Nanobody design against ribosomal protein uS5

An arginine stands out at this site, set in a strand between two glutamates and a pair of hydrophobic residues, with a helix nearby. The target is small ribosomal subunit protein uS5 from Candidatus Berkelbacteria, and the binder is a 122-residue nanobody.

Target sequence: MKEVSRRQEKEYEERVIEINRVSRTVKGGRRIRFRALVVVGDRKGKVGLGVGKSTEVANSIAKATSQAKKRMVKIPISKEGSVLHDVKATYGATTVMMKPAKEGASVIAGGTVRAVVEALGLKNVVAKSIGSTNKINNAKAAILALGKTVAAANRAE

Starting nanobody: EVQLQASGGGFVQPGGSLRLSCAASGATSGVYLMGWFRQAPGKEREFVSAIYVGSGNSHYYADSVKGRFTISRDNSKNTVYLQMNSLRAEDTATYYCAWLIRDPYGTYRLYWGQGTQVTVSS

Co-folded model of the target and the binder:
């Protein structure tokens, strides 16, 4: 998916999961930067994650958004608007688990994982994260877990 | 659902001025950031200016526009403005407004306007 399409602004949901101020004391003074973690999705099974850094918050968000659009993956969504099967994945010290849920159950997830699955287009899923609360790791673990439904779907064919 | 409507673009000669507007509709409580970005053909979208809502309501500008552009807001109309003076050919771009609004789950939703074309040509 290329990001250079005039129609695509309407088809994407973009969420900023985290904005961190990063400052270091170095020779010659202090360097202050901001890091943004952004998820982008089309709510139709495509989702991407990006990290951007800049001396200004809005610019870090723009960079993260551009990165997310370049790194989108396609994840199958069930008829109920859920994951196809139970999955779990670990990234760093964070483990994310997801289970299918029936129509009407809604998204039951913490804020980071919720942002990922909602941008993807899941409507009904139960998810939880265990371990580190690092939001980048949580988001990456969620993407890895979702990716496991692609392999299982392919084998079922 | 928040919707943003950007307007005020057009064709102008170098040294001229334009005023962009971006009006928001829908549920706008929890606004963290209101800003302007621009994108020239073949280039990455770049930051222009922003208002950060909070302690002191900071106003920020990209170095390339400092002293020429002024960002402002009118809370009674849910509108942010970009006054662009002393325009140059390199300011030619599609200008997008963006609002960042806090949600109840500790993340932020990012909303974009559809963009308004600014063309500065000698």
């Amino acid at each position: 998916m290329k990001e250079v399409s005039r129609r695509q602004e309407k088809e994407y949901e973009e969420r900023v999961i985290e904005i961190n101020r990063v400052s270091r004391t170095v020779k010659g003074g202090r360097r202050i930067r901001f890091r943004a973690l952004v998820v982008v999705g089309d709510r139709k099974g495509k989702v991407g994650l990006g990290v951007g850094k800049s001396t200004e918050v809005a610019n870090s968000i723009a960079k993260a958004t551009s990165q997310a659009k370049k790194r989108m993956v396609k994840i199958p969504i069930s008829k109920e608007g859920s994951v196809l099967h139970d999955v779990k994945a670990t990234y760093g010290a964070t483990t994310v688990m997801m289970k299918p849920a029936k129509e009407g159950a809604s998204v039951i997830a913490g804020g980071t994982v919720r942002a990922v699955v909602e941008a993807l287009g899941l409507k009904n899923v139960v998810a939880k994260s265990i371990g580190s609360t690092n939001k980048i790791n949580n988001a990456k673990a969620a993407i890895l877990a979702l990716g496991k439904t692609v392999a299982a779907a392919n084998r079922a064919e | 659902e928040v919707q943003l409507q950007a307007s005020g673009g057009g064709f102008v000669q170098p040294g001229g001025s334009l005023r962009l507007s971006c009006a928001a509709s829908g549920a706008t409580s929890g606004v963290y950031l209101m800003g302007w970005f621009r994108q020239a053909p073949g280039k990455e979208r770049e930051f222009v200016s922003a208002i950060y809502v909070g302690s002191g309501n900071s106003h920020y500008y990209a170095d390339s526009v400092k002293g020429r552009f002024t960002i402002s807001r009118d809370n009674s109309k849910n509108t942010v403005y970009l006054q662009m003076n002393s325009l140059r050919a390199e300011d030619t771009a599609t200008y997008y407004c963006a609002w960042l609004i806090r949600d109840p789950y500790g993340t932020y939703r990012l909303y974009w306007g559809q963009g308004t074309q600014v063309t500065v040509s000698s």

Every structure and outcome here is computed, with nothing measured in a lab. Numbering runs sequentially along each chain and follows no antibody scheme. Each round alters the running best, initially the starting nanobody.

Round 1. Suppose someone swaps in S29D, G56R and L110Y. Is that an upgrade for predicted binding? Prediction: yes, an upgrade, and all three swaps carry forward. In the binder's CDR3, Leu110 rests against target Glu14 and shares a backbone hydrogen bond with it, whereas Tyr110 only grazes target Ala58 and Ile61. Binder positions 29 and 56 make no lasting contact before or after. The pose shifts, bringing binder Tyr32 against target Val57 and binder Thr107 against target Arg15, while the framework loses packing and a salt bridge. These mixed changes do not explain the gain.

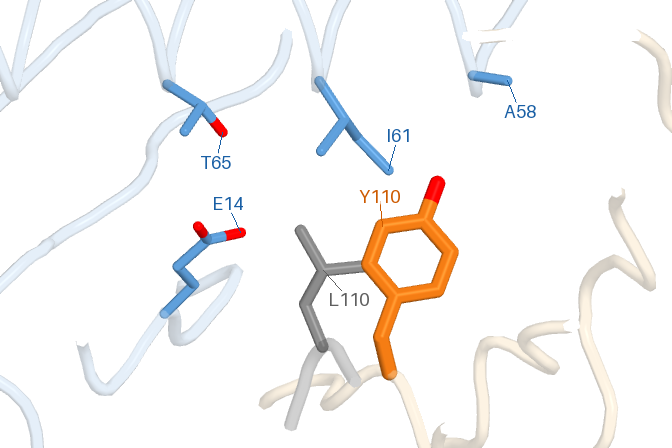
L110Y with target Glu14, Ala58, Ile61 and Thr65, showing the old side chain in gray, the new one in orange and target residues in blue. The close-ups each come from a single predicted structure, whose polar contacts are dashed; the discussion ignores those that don't recur across predictions.

Round 2. True or false: the M34S, I101P and R109I variant is predicted to bind less tightly than the running best. Prediction: true, far less tightly, with no reliable placement on the target. Binder Arg109 lies near the like-charged target Arg15, while binder Met34 and Ile101 have no stable contact. Serine may weaken the nanobody's core and proline may distort CDR3, but neither effect is isolated.

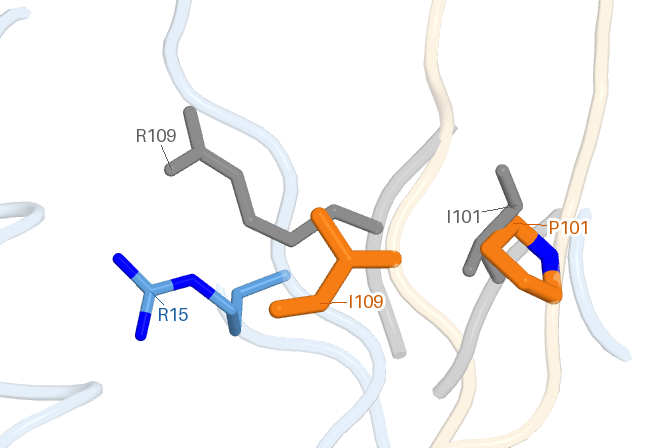
R109I and I101P laid onto the earlier pose, with target Arg15.

Round 3. Is the Y52G, L100F and Y108F variant expected to hold onto the target as well as before? Prediction: no, it holds far less well, and its pose is uncertain. In the running best, CDR2 Tyr52 lies against target Glu56 and Val57, hydrogen-bonding to Glu56 and the backbone of Val57 and Ala58. Binder Tyr108 covers target Val16 and Ile19, which binder Leu100 also brushes. Glycine removes an entire contacting ring, a plausible cost, though either phenylalanine could contribute.

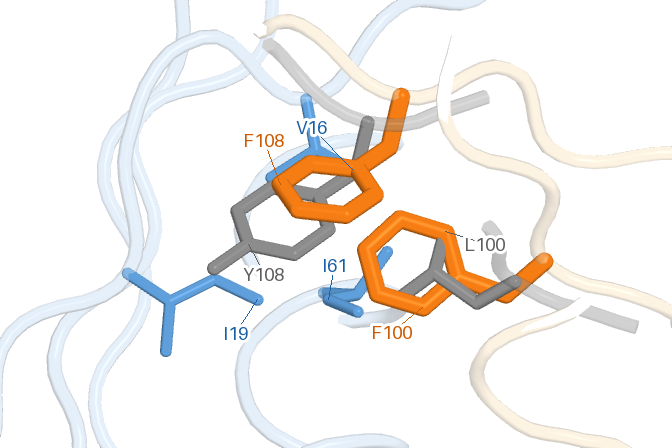
Y108F and L100F with target Val16, Ile19 and Ile61.

Round 4. Suppose the swaps are D103L and Y108V. Does modelled binding get an upgrade? Prediction: no, a large downgrade, without a dependable pose. Binder Asp103 only skims target Arg15, but binder Tyr108 pairs its backbone with target Val16 and lays its ring over Val16 and Ile19. Valine is hydrophobic too, yet may be too short to cover that patch.

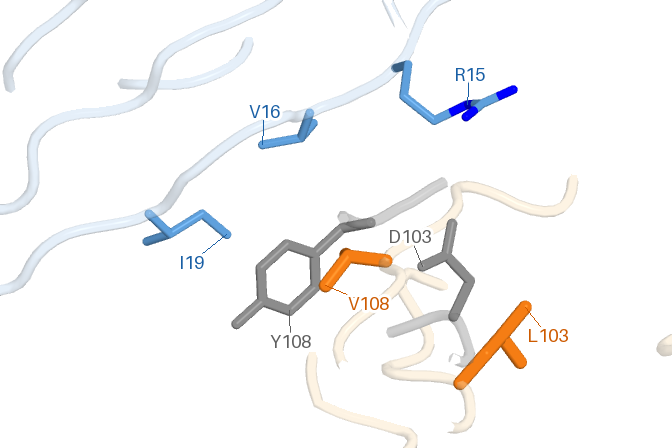
Y108V and D103L laid onto the earlier pose, with target Arg15, Val16 and Ile19.

Round 5. True or false: Y32N, Y105F and Y108R together weaken predicted binding. Prediction: true, greatly, and no convincing complex forms. CDR1 Tyr32 normally leans on target Ile19 and Val57, while CDR3 Tyr105 just reaches target Arg114. Replacing binder Tyr32 and Tyr108 with polar and charged side chains probably suits the hydrophobic surface around target Ile19 poorly.

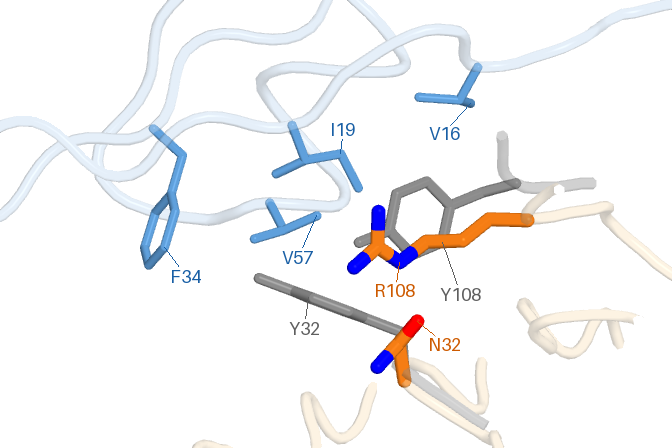
Y108R and Y32N laid onto the earlier pose, with target Val16, Ile19, Phe34 and Val57.

Round 6. With Y32S and R109I, does the modelled nanobody hold on as well as the running best? Prediction: no, much less well, and it cannot be placed reliably. The swaps remove the binder ring that meets target Ile19 and Val57, along with a positive charge near target Arg15. Easing repulsion should help, so the lost ring is the likelier cause.

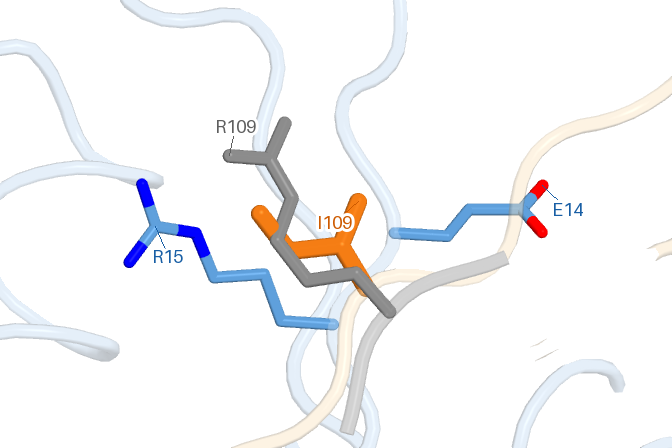
R109I with target Glu14 and Arg15.

Round 7. Suppose someone introduces S58A, D103A and Y110L. Is an upgrade in binding expected? Prediction: yes, and this becomes the running best. Restored binder Leu110 regains its packing and backbone hydrogen bond with target Glu14. The pose shifts again: framework Phe37 returns to target Ala58 and Ala62, framework Glu44 recovers its salt bridge with target Lys70, and binder Tyr32 leaves target Val57. Neither new alanine makes a lasting contact. The recovered contacts may help, but the starting design has them too, so leucine cannot take sole credit.

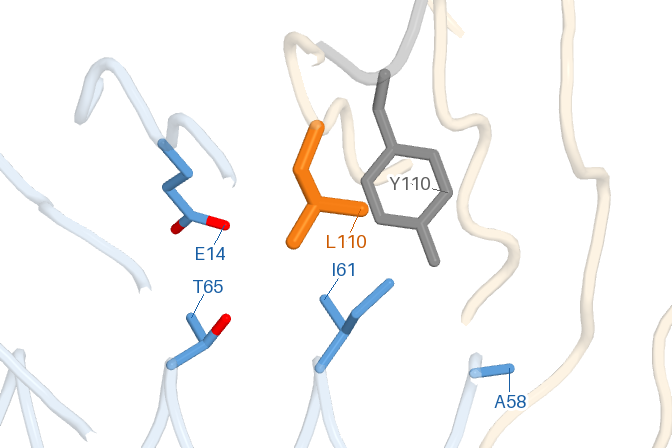
Y110L with target Glu14, Ala58, Ile61 and Thr65.

Round 8. True or false: the A50Y and T107Y variant is computed to bind less tightly. Prediction: true, by a wide margin, with no trustworthy pose. Binder Ala50 lightly touches target Ala58, and binder Thr107 nestles against target Arg15 and Ile17. Tyrosine may be too bulky for one or both spaces.

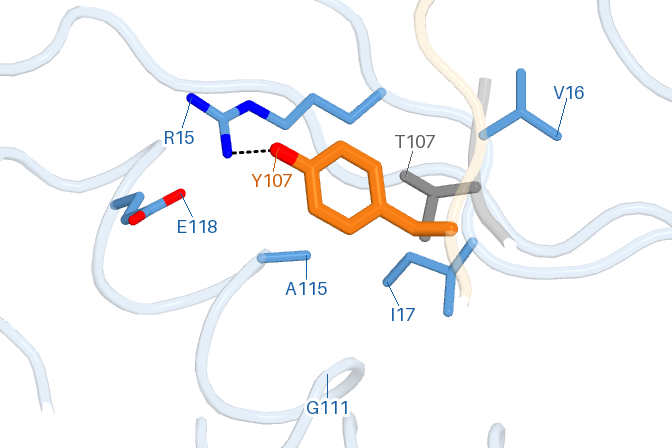
T107Y with target Arg15, Val16, Ile17, Gly111, Ala115 and Glu118.

Round 9. Does the predicted hold stay as good after M34I and A103N? Prediction: no, it is far weaker, and the arrangement is unresolved. Neither binder Met34 nor Ala103 consistently touches the target, so contacts offer no explanation. Position 34 usually points into a nanobody's core, and its involvement in round 2 as well suggests that methionine may support CDR1.

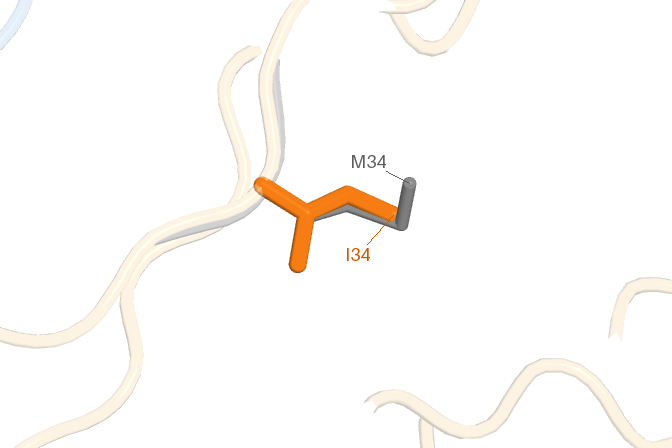
M34I laid onto the earlier pose, with no target residue close enough to draw.

Round 10. Suppose L33I, Y52R and Y108A go in. Is that an upgrade for computed binding? Prediction: no, a downgrade. Binder residue 33 moves its packing from target Ala58 to Val57. Binder Arg52 loses the tyrosine's hydrogen bonds to the target backbone and merely brushes target Phe34 and Val57. Binder Ala108 keeps the backbone bond to target Val16 but no longer covers Val16 and Ile19, suggesting that the ring adds something beyond backbone pairing.

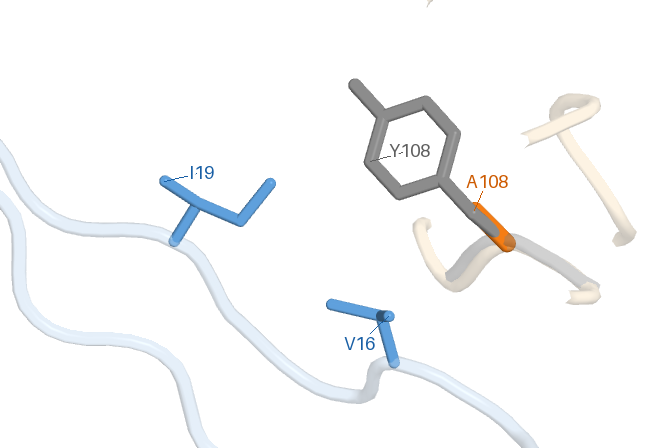
Y108A with target Val16 and Ile19.

Round 11. True or false: L100W, Y105R and Y108W loosen predicted binding. Prediction: true, severely, leaving no credible pose. In the running best, binder Leu100 meets target Val16 and Ile61, and binder Tyr105 rests on target Gly111 and Arg114. Tryptophans at binder positions 100 and 108 may crowd target Val16, while the new arginine may repel target Arg114.

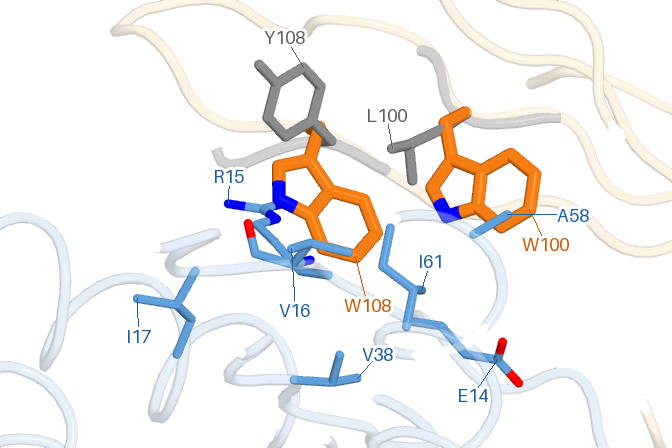
Y108W and L100W laid onto the earlier pose, with target residues including Val16, Ile17, Val38 and Ile61.

Round 12. Is the V53T and R109I variant expected to hold on as well as before? Prediction: yes, and even better, so both swaps carry forward. Binder Arg109 touches target Glu13 but sits near the positive target Arg15 and Arg43. Its replacement, Ile109, fits against target Glu13 and Arg15, and binder Thr107 gains a hydrogen bond to that arginine. Binder position 53 has no steady contact either way. Relief of repulsion is a plausible reason, although R109I is not isolated. The losses in rounds 2 and 6 probably reflect its companion swaps.

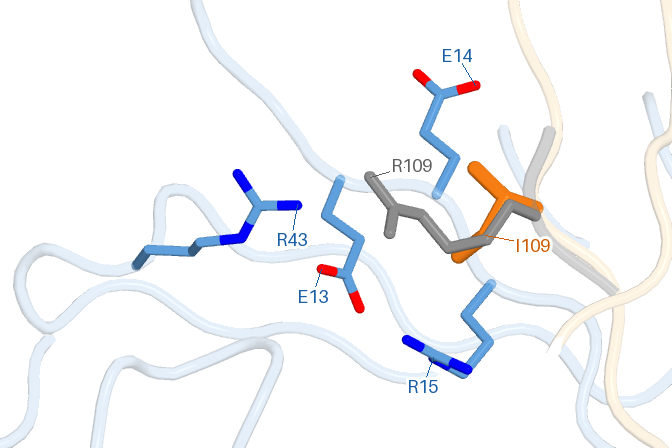
R109I with target Glu13, Glu14, Arg15 and Arg43.

Round 13. Suppose someone makes L100M, Y105W and G106F. Is predicted binding upgraded? Prediction: no, it is sharply downgraded, with no settled pose. Binder Leu100 contacts target Ile61, binder Tyr105 lies on target Gly111 and Arg114, and binder Gly106 grazes target Ile17. Larger rings may not fit here, and the CDR3 turn may need glycine's flexibility.

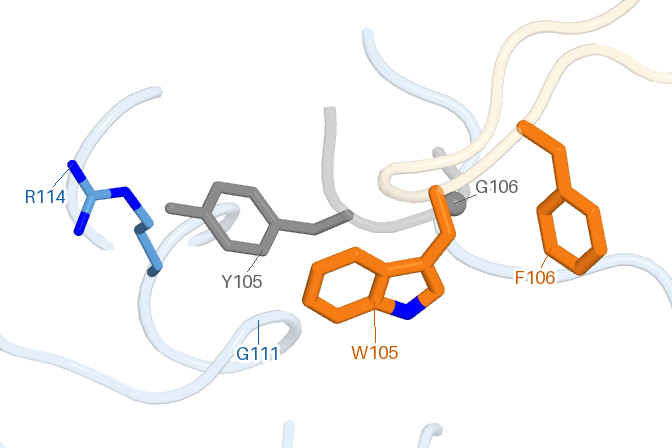
Y105W and G106F with target Gly111 and Arg114.

Round 14. True or false: the Y52N, Y105R and L110Y variant is modelled to bind less tightly. Prediction: true, much less tightly, and its placement is doubtful. Asparagine probably cannot match binder Tyr52's reach across target Glu56 and Val57, and binder Arg105 again risks repelling target Arg114. L110Y replaces a side chain resting on target Glu14, but it accompanies a gain in round 1, so it is not clearly to blame.

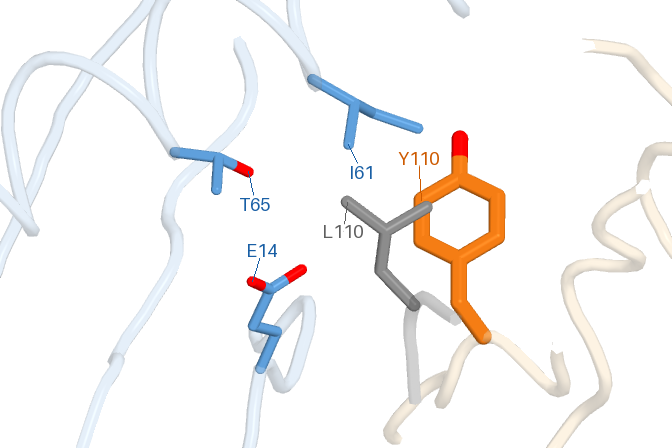
L110Y with target Glu14, Ile61 and Thr65.

Round 15. With Y52F and I109L, is the predicted hold as good as before? Prediction: yes, about as good, and the running best stays unchanged. Binder Phe52 still lies against target Val57 but gives up the tyrosine's hydrogen bonds and its contact with target Glu56. Binder Leu109 meets target Glu13 and Arg15 just as isoleucine does. The ring at binder position 52 therefore seems more important than its hydroxyl.

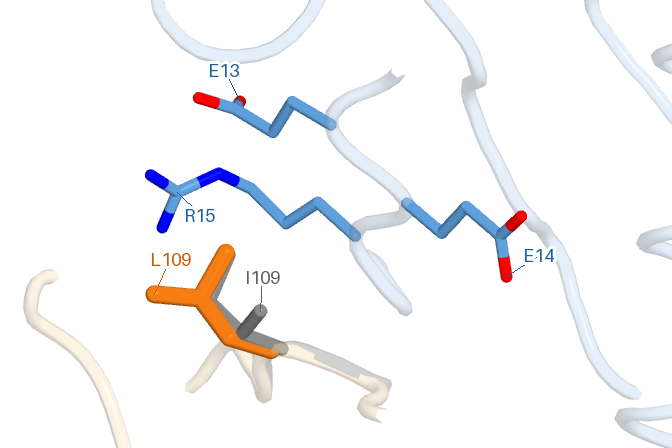
I109L with target Glu13, Glu14 and Arg15.

The overall best is the round 12 design, predicted to bind far better than the start and with a confidently modelled interface. It carries S29D, V53T, G56R, S58A, D103A and R109I.

Final nanobody: EVQLQASGGGFVQPGGSLRLSCAASGATDGVYLMGWFRQAPGKEREFVSAIYTGSRNAHYYADSVKGRFTISRDNSKNTVYLQMNSLRAEDTATYYCAWLIRAPYGTYILYWGQGTQVTVSS

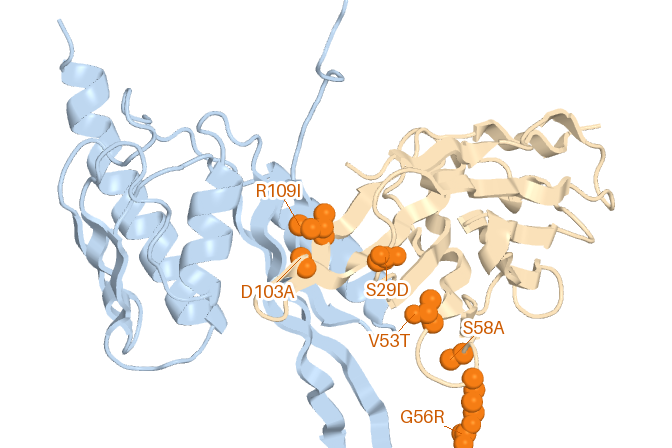
The whole final complex, with the target pale blue, the binder pale orange and side chains that differ from the start as orange spheres.

Along the target strand, the predictions favor a CDR3 that pairs backbones, binder Tyr108 with target Val16 and binder Leu110 with target Glu14, while the tyrosine ring covers target Val16 and Ile19. Beside target Arg15, they favor a compact hydrogen-bonding threonine at binder position 107 and an uncharged isoleucine or leucine at 109. Binder Trp112 adds a hydrogen bond to target Glu14.

Around the helices, they favor tyrosine or phenylalanine at binder position 52 against target Val57, binder Leu100 against target Ile61, and binder Tyr105 against target Arg114. Binder Leu33, Phe37 and Phe47 surround target Ala58, and binder Glu44 pairs with target Lys70.

The predictions discourage positive charge beside the target's arginines, removal of the rings at binder positions 32, 52 and 108, extra bulk at 50, 100 and 105 through 108, and replacement of binder Met34. Since every round combines swaps, each of these preferences remains an inference.